# Fitting a minibinder to a DUF4178 domain-containing protein

How do you grip a surface that mixes acidic patches with exposed, oily side chains? Charged groups need partners to repay the cost of leaving water, while nonpolar groups need a close fit. This site, on a DUF4178 domain-containing protein from Planctomycetia, poses both problems to a 72-residue helical binder.

Target sequence: MFDFLFRRGNPTNDWQRSAHLSLSASLDVPEFKGLPLGASFDRVSELGRDDAVEFGSHCYYDLGVAIERSNENSISGFTIVLLDEEGDKFQPYRGELLWQGEPLDYLQLTQENLAETLGEWYWIDTDEDESIIFYEFPSHEIQIELTLSGHIKRFLVYQEAMLADPQQWDSYGITKPWIND

Starting binder: MTEEERKKIRKKYRRLIRRPIQPKFFISVLKDNGFPNAKKMNLDDLVDEADDVFEELGMDDDDVEELYEKRR

This is the structural model for those sequences.
Amino acid sequence: MFDFLFRRGNPTNDWQRSAHLSLSASLDVPEFKGLPLGASFDRVSELGRDDAVEFGSHCYYDLGVAIERSNENSISGFTIVLLDEEGDKFQPYRGELLWQGEPLDYLQLTQENLAETLGEWYWIDTDEDESIIFYEFPSHEIQIELTLSGHIKRFLVYQEAMLADPQQWDSYGITKPWIND
Amino acid sequence: MTEEERKKIRKKYRRLIRRPIQPKFFISVLKDNGFPNAKKMNLDDLVDEADDVFEELGMDDDDVEELYEKRR
Repeated sequence: MFDFLFRRGNPTNDWQRSAHLSLSASLDVPEFKGLPLGASFDRVSELGRDDAVEFGSHCYYDLGVAIERSNENSISGFTIVLLDEEGDKFQPYRGELLWQGEPLDYLQLTQENLAETLGEWYWIDTDEDESIIFYEFPSHEIQIELTLSGHIKRFLVYQEAMLADPQQWDSYGITKPWIND
Repeated sequence: MTEEERKKIRKKYRRLIRRPIQPKFFISVLKDNGFPNAKKMNLDDLVDEADDVFEELGMDDDDVEELYEKRR
């Protein structure tokens, strides 16, 4: 019960949510609440205690966000949820979302207009349930989960690229826009 | 664990591996459990084989998450 919630040093255990919380995220810079990836995780304390931790990701269901905390207690990624078809836990994100310093009208964004808005992706991975679109930057990766009908479910931003090994690129027939050996 | 519950858990891991949390986690598990060439496996095979290992070891989802926390 609550002993499992010791959550072995979960820093959010005693955090209190700010009464004046305002959310903004930038996908391409990237930043959450003006904080770059690599910033101390403690700097998002205004979010309050998390609702759950799933594989290192601190979930804030009513805010529609999750923040990934590294082993070094830094912000290593974040997720913006627009639609949570599994579990119905996350409410849709209602904060500001930025691309190249400009507000994204993410409620109108779909797979159909995505490339015109965000540019060309390097890979789209489709299975029986969803598509995931991948954007690669020099220091981070953006994944966009979509329903098979092209509706965006989540934006995910991570410091670490999923397909770091060139042998895996060949298996999926992909070519990244830039590659450092 | 029922077969239906295991299918749901496997689907969860397929989602997690594609959201660059941990191809390396599944690779490390498989290398420790008789798959020295796990790095060459595609993502679905990594998940399927790793879940088979978890089942053989009697690990539920909480046990897998605990292992992840130790290895990340």

All structures and binding outcomes here are computed, not measured. Each mutant is built from and compared with the working design, the best so far.

## R19Q/I21K/K40L/V53I

Which way does predicted affinity move with R19Q/I21K/K40L/V53I?

Result: Upward, and this becomes the working design.

The pose shifts. In a loop, Gln19 trades arginine's salt bridges with the target's Glu130 and Glu145 for packing against Tyr158. In helix 2, position 21 leaves the target's Phe55 and pairs with Glu160. Loop residue 40 moves from the target's Gln167 to graze Ser171, while the binder's position 53, in helix 3, still has no lasting contact. No single change can claim the gain.

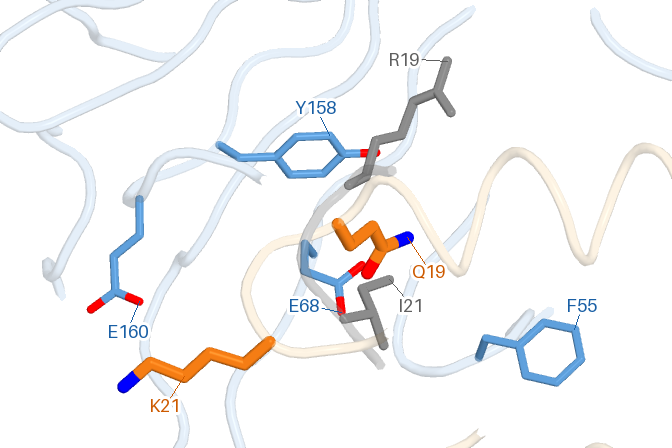
R19Q and I21K near the target's Phe55, Tyr158 and Glu160, with the old binder overlaid on the new pose (old side chains gray, new orange, target residues blue). The close-ups each come from a single predicted structure, whose polar contacts are dashed; the text counts only contacts that most of the models share.

## E65D

Is the E65D mutant predicted to be a better binder?

Result: No, a far poorer one.

Glu65, in helix 4, lies against the target's Glu54 and Phe55 and hydrogen-bonds to the Phe55 backbone. With aspartate, no reliable pose emerges. The charge is unchanged, so the shorter reach is probably at fault.

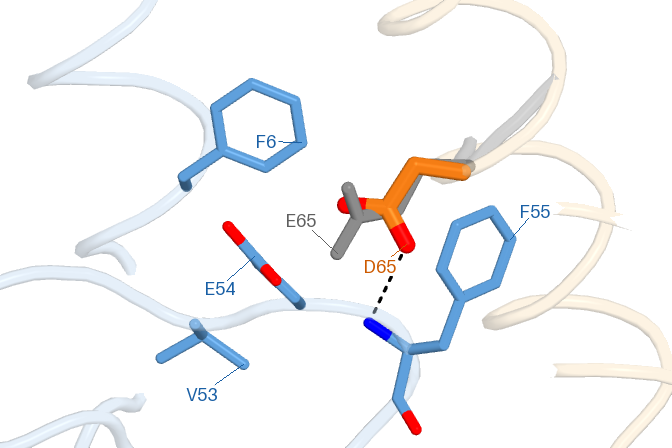
E65D beside the target's Glu54 and Phe55.

## K21H/K39N

Is K21H/K39N expected to be neutral for binding?

Result: No, it is detrimental.

His21 replaces a salt bridge to the target's Glu160 with a hydrogen bond and packing. In the loop, Asn39 makes a backbone hydrogen bond to the target's Gln168, where lysine only brushed the surface. The binder's Arg18 also loses contacts with Ile132 and Gln143, leaving several possible causes.

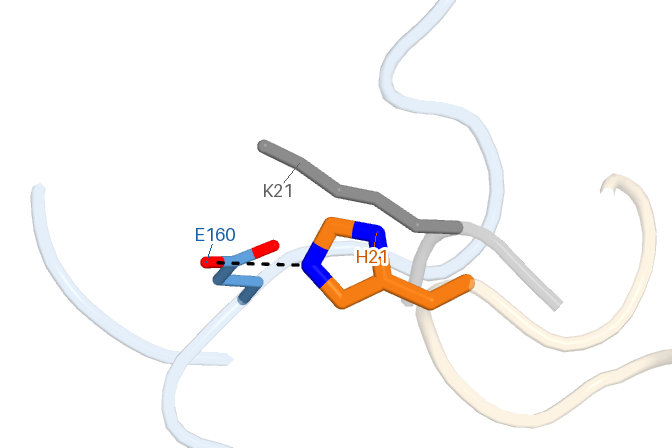
K21H beside the target's Glu160.

## R14Y/K39M/M41Y/Y68F

Does R14Y/K39M/M41Y/Y68F give better predicted affinity?

Result: No, much poorer.

Arg14 in helix 1 and loop residues Lys39 and Met41 had only glancing contacts, while Tyr68 in helix 4 rested on the target's Phe55. The mutant has no dependable pose, so the contacts cannot identify a culprit.

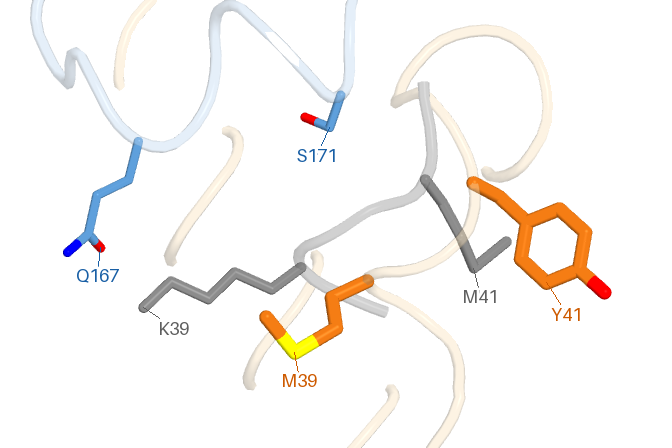
M41Y and K39M overlaid on the earlier pose, near the target's Gln167 and Ser171.

## Y13T/D61E

Is Y13T/D61E likely to gain or lose affinity?

Result: It is predicted to lose a great deal.

Tyr13, in helix 1, leans on the target's Phe55, and the smaller threonine does not. Neither acid at position 61, in helix 4, makes steady contact. Uncovering the Phe55 ring is a plausible cost, though neither change is tested alone.

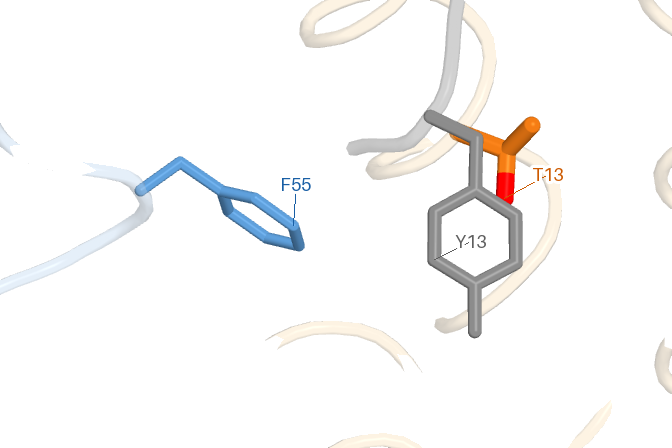
Y13T beside the target's Phe55.

## K11H/K21R/L40V/L43V

What happens to binding with K11H/K21R/L40V/L43V?

Result: It is predicted to fall sharply.

Previously, Lys11 in helix 1 touched the target's Glu86, Lys21 paired with Glu160, Leu40 skimmed Ser171, and Leu43 in helix 3 nestled against Met162 and Tyr172. No convincing pose remains to separate the effects.

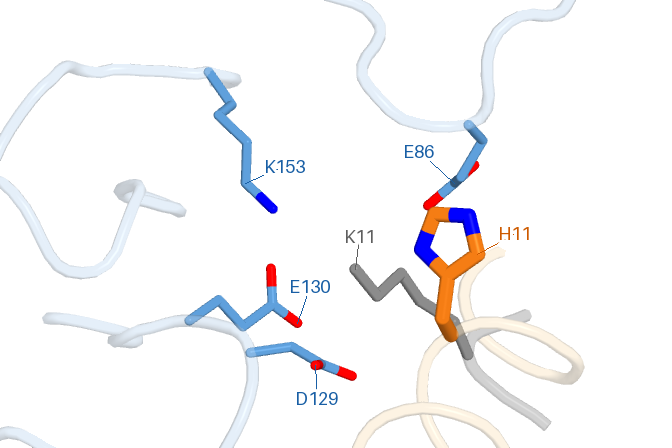
K11H overlaid on the earlier pose, near the target's Glu86, Asp129, Glu130 and Lys153.

## K12P/R15V/D61N/E65D

Where does modelled affinity go with K12P/R15V/D61N/E65D?

Result: Steeply downward.

Again the pose is unresolved. E65D is already damaging alone, proline at 12 may disrupt helix 1, and valine cannot reproduce Arg15's salt bridges from that helix to the target's Glu86 and Glu145. Asp61 had no steady contact to lose.

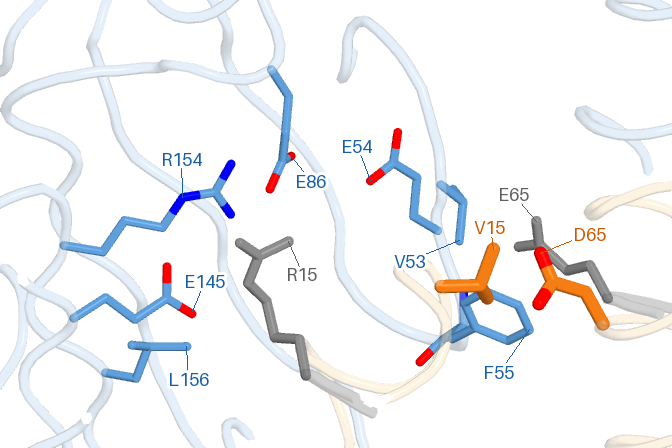
R15V and E65D overlaid on the earlier pose, near the target's Phe55, Glu86 and Glu145.

## D61I

Should we expect D61I to make a better binder?

Result: Yes, and it is carried forward.

Where aspartate found no lasting partner, isoleucine packs against the target's Phe55. This lone change suggests that nonpolar cover suits the ring.

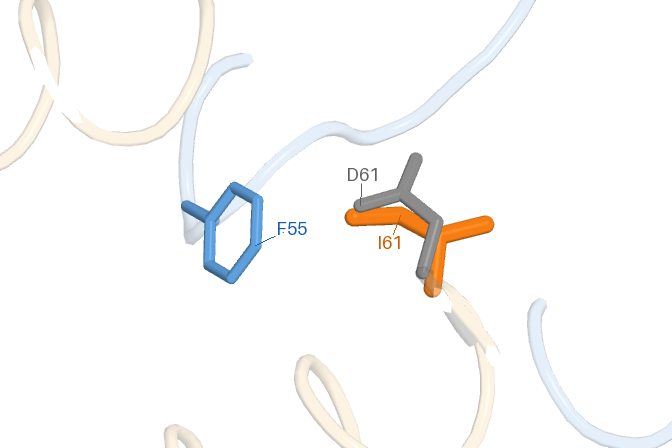
D61I beside the target's Phe55.

## K11R/Q19L

Is K11R/Q19L neutral for predicted binding?

Result: No, it is strongly detrimental.

Arg11 still touches the target's Glu86 but switches its salt bridge from Glu130 to Asp129. Leu19 sits against Tyr158, as glutamine did. These modest differences do not explain the loss.

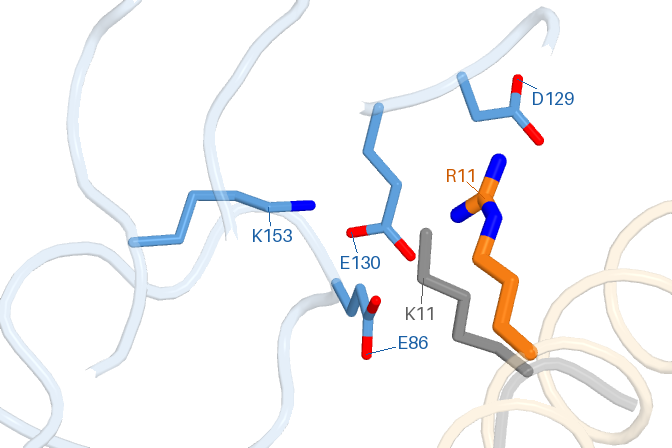
K11R near the target's Glu86, Asp129, Glu130 and Lys153.

## L16Y/I61L

Does L16Y/I61L improve computed affinity?

Result: No, it is about equal, so the working design stays.

Both positions keep touching the target's Phe55. Tyr16, in helix 1, adds a hydrogen bond to Glu54, while the binder's Lys21 loses its bridge to Glu160. The ring seems to accept different hydrophobic neighbours.

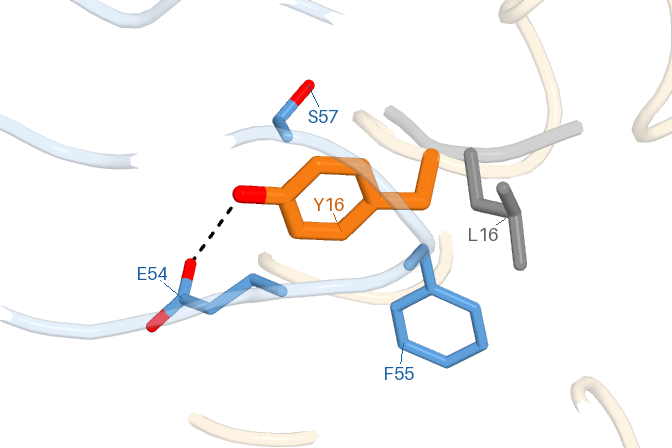
L16Y near the target's Glu54, Phe55 and Ser57.

## R15K

Would you expect R15K to gain or lose affinity?

Result: A large loss is predicted.

Lysine keeps the bridges to the target's Glu86 and Glu145 and adds Glu130, but loses arginine's packing on Arg154 and Leu156. The binder's Arg18 also loses bonds to Gln143 and Glu145. Charge alone appears insufficient; arginine's flat guanidinium group may matter.

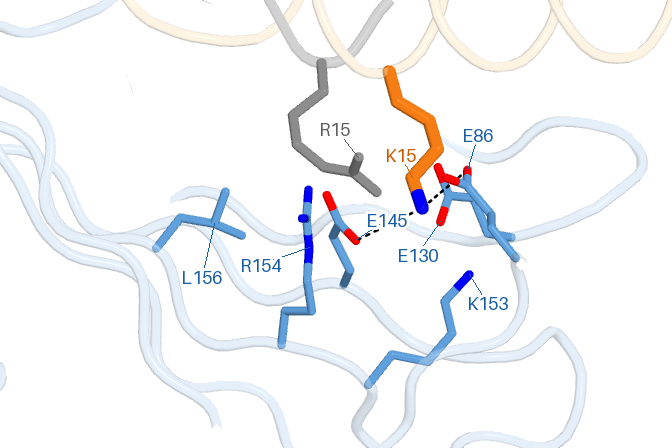
R15K among the target's Glu86, Glu130, Glu145, Arg154 and Leu156.

## R15V

What becomes of binding with R15V?

Result: It drops sharply in the prediction.

Valine hardly reaches the target, giving up the salt bridges and packing, and the binder's Arg18 loses the same bonds again. Together with lysine, this suggests that position 15 needs both arginine's charge and its shape.

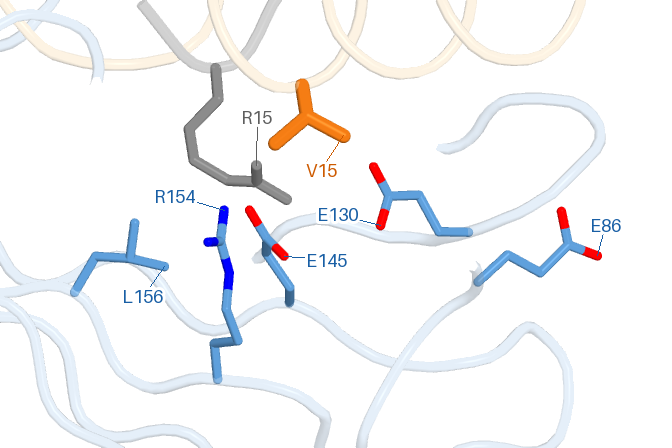
R15V near the target's Glu86, Glu145, Arg154 and Leu156.

## R18K

In which direction does R18K move predicted affinity?

Result: Far downward.

Arg18, in helix 1, packs on the target's Ile132, Phe134, Gln143 and Met162, hydrogen-bonds to Gln143 and pairs with Glu145. In a shifted pose, lysine pairs with Asp125 instead, losing Phe134 and the side-chain bond to Gln143. An amine probably cannot match arginine's broad bonding surface.

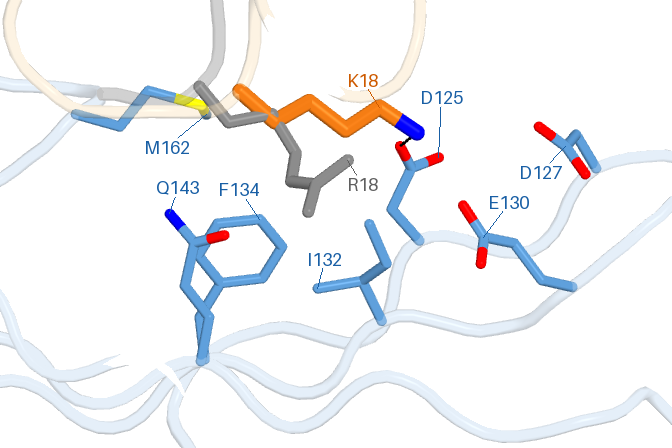
R18K among the target's Asp125, Ile132, Phe134, Gln143 and Met162.

## K12E

Is the K12E mutant a better binder in the model?

Result: No, it is much poorer.

Lys12 forms a salt bridge with the target's Glu54. Glutamate instead puts negative charge near Glu54 and Glu86, probably turning attraction into repulsion.

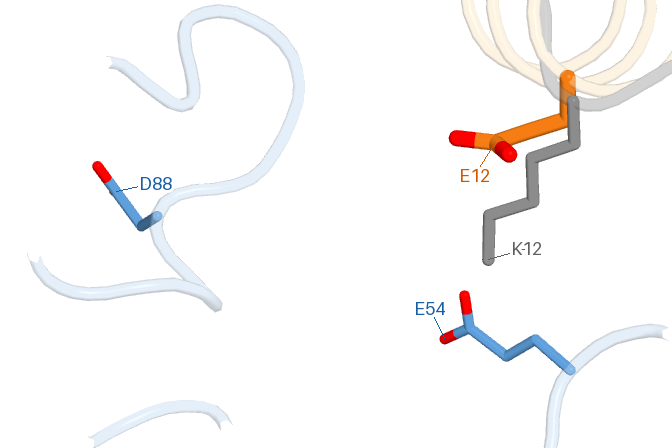
K12E near the target's Glu54 and Asp88.

## E65M/Y68I/E69Q/R72E

Is E65M/Y68I/E69Q/R72E predicted to be neutral?

Result: No, it is highly detrimental.

The pose moves. Along helix 4, Met65 touches the target's Phe55 without the backbone hydrogen bond, Ile68 loses the ring, and position 69 still only grazes Gly56. At the binder's tail, Glu72 loses arginine's hydrogen bonds to Arg69 and Asn71. Any of these losses could contribute.

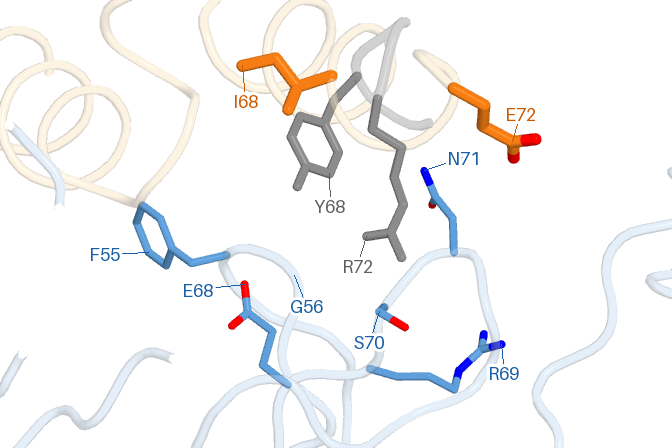
R72E and Y68I near the target's Phe55, Arg69 and Asn71.

## P23R/D62N

Does P23R/D62N give better predicted affinity?

Result: Yes, far better, and it becomes the working design.

Pro23, in helix 2, had no steady contact; arginine lies against the target's Met162 and hydrogen-bonds to Tyr172. In helix 4, position 62 moves from the target's Phe6 to Phe2. The binder's Gln19 and Gln22 also gain hydrogen bonds. Arginine's reach is an appealing explanation, but shedding Asp62's charge may help too.

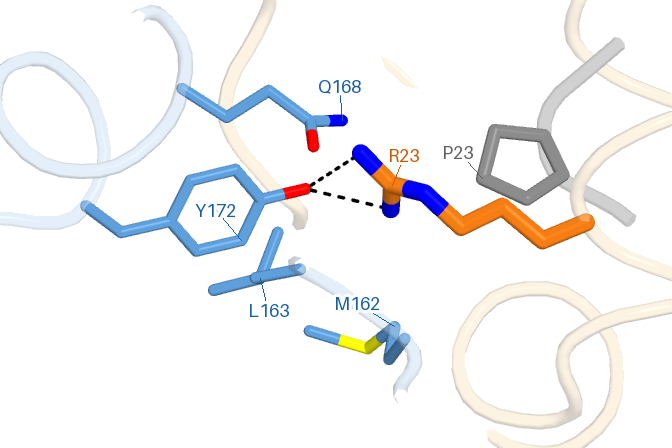
P23R near the target's Met162 and Tyr172.

## K39H

Is K39H likely to gain or lose affinity?

Result: Probably neither; predicted affinity holds, and Lys39 stays.

Histidine keeps the backbone hydrogen bond to the target's Gln168 but loses lysine's salt bridge to Asp165, which therefore seems dispensable.

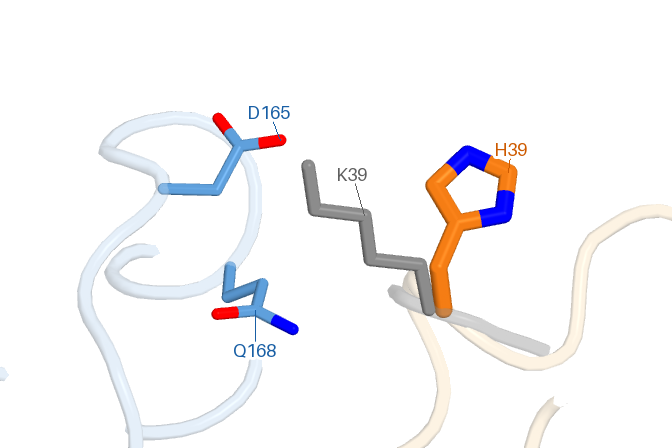
K39H near the target's Asp165 and Gln168.

## The resulting design

The best design carries R19Q/I21K/P23R/K40L/V53I/D61I/D62N. It is predicted to bind far better than the start, with a confidently modelled interface.

Final sequence: MTEEERKKIRKKYRRLIRQPKQRKFFISVLKDNGFPNAKLMNLDDLVDEADDIFEELGMDINDVEELYEKRR

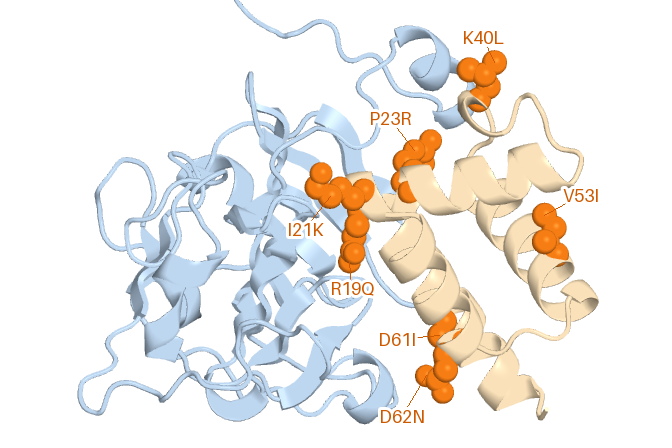
The whole final complex, with the target pale blue, the binder pale orange and changed side chains as orange spheres.

## What this target wants

The predictions favor a positively charged helix 1 facing the target's acids. Binder positions 15 and 18 need arginine, apparently for packing as well as charge, and lysine suits position 12.

They also favor hydrophobic cover for the target's Phe55, supplied by the binder's Leu16, Ile61, Val64 and Tyr68, with Glu65 long enough to bond to its backbone. Near the target's Met162 and Tyr172, they favor Arg23, tested only together with Asn62. Binder position 39 accepts lysine or histidine.

Avoid an acid at binder position 12, aspartate at 65, and lysine in place of Arg15 or Arg18: in these predictions, keeping a charge does not guarantee keeping the fit.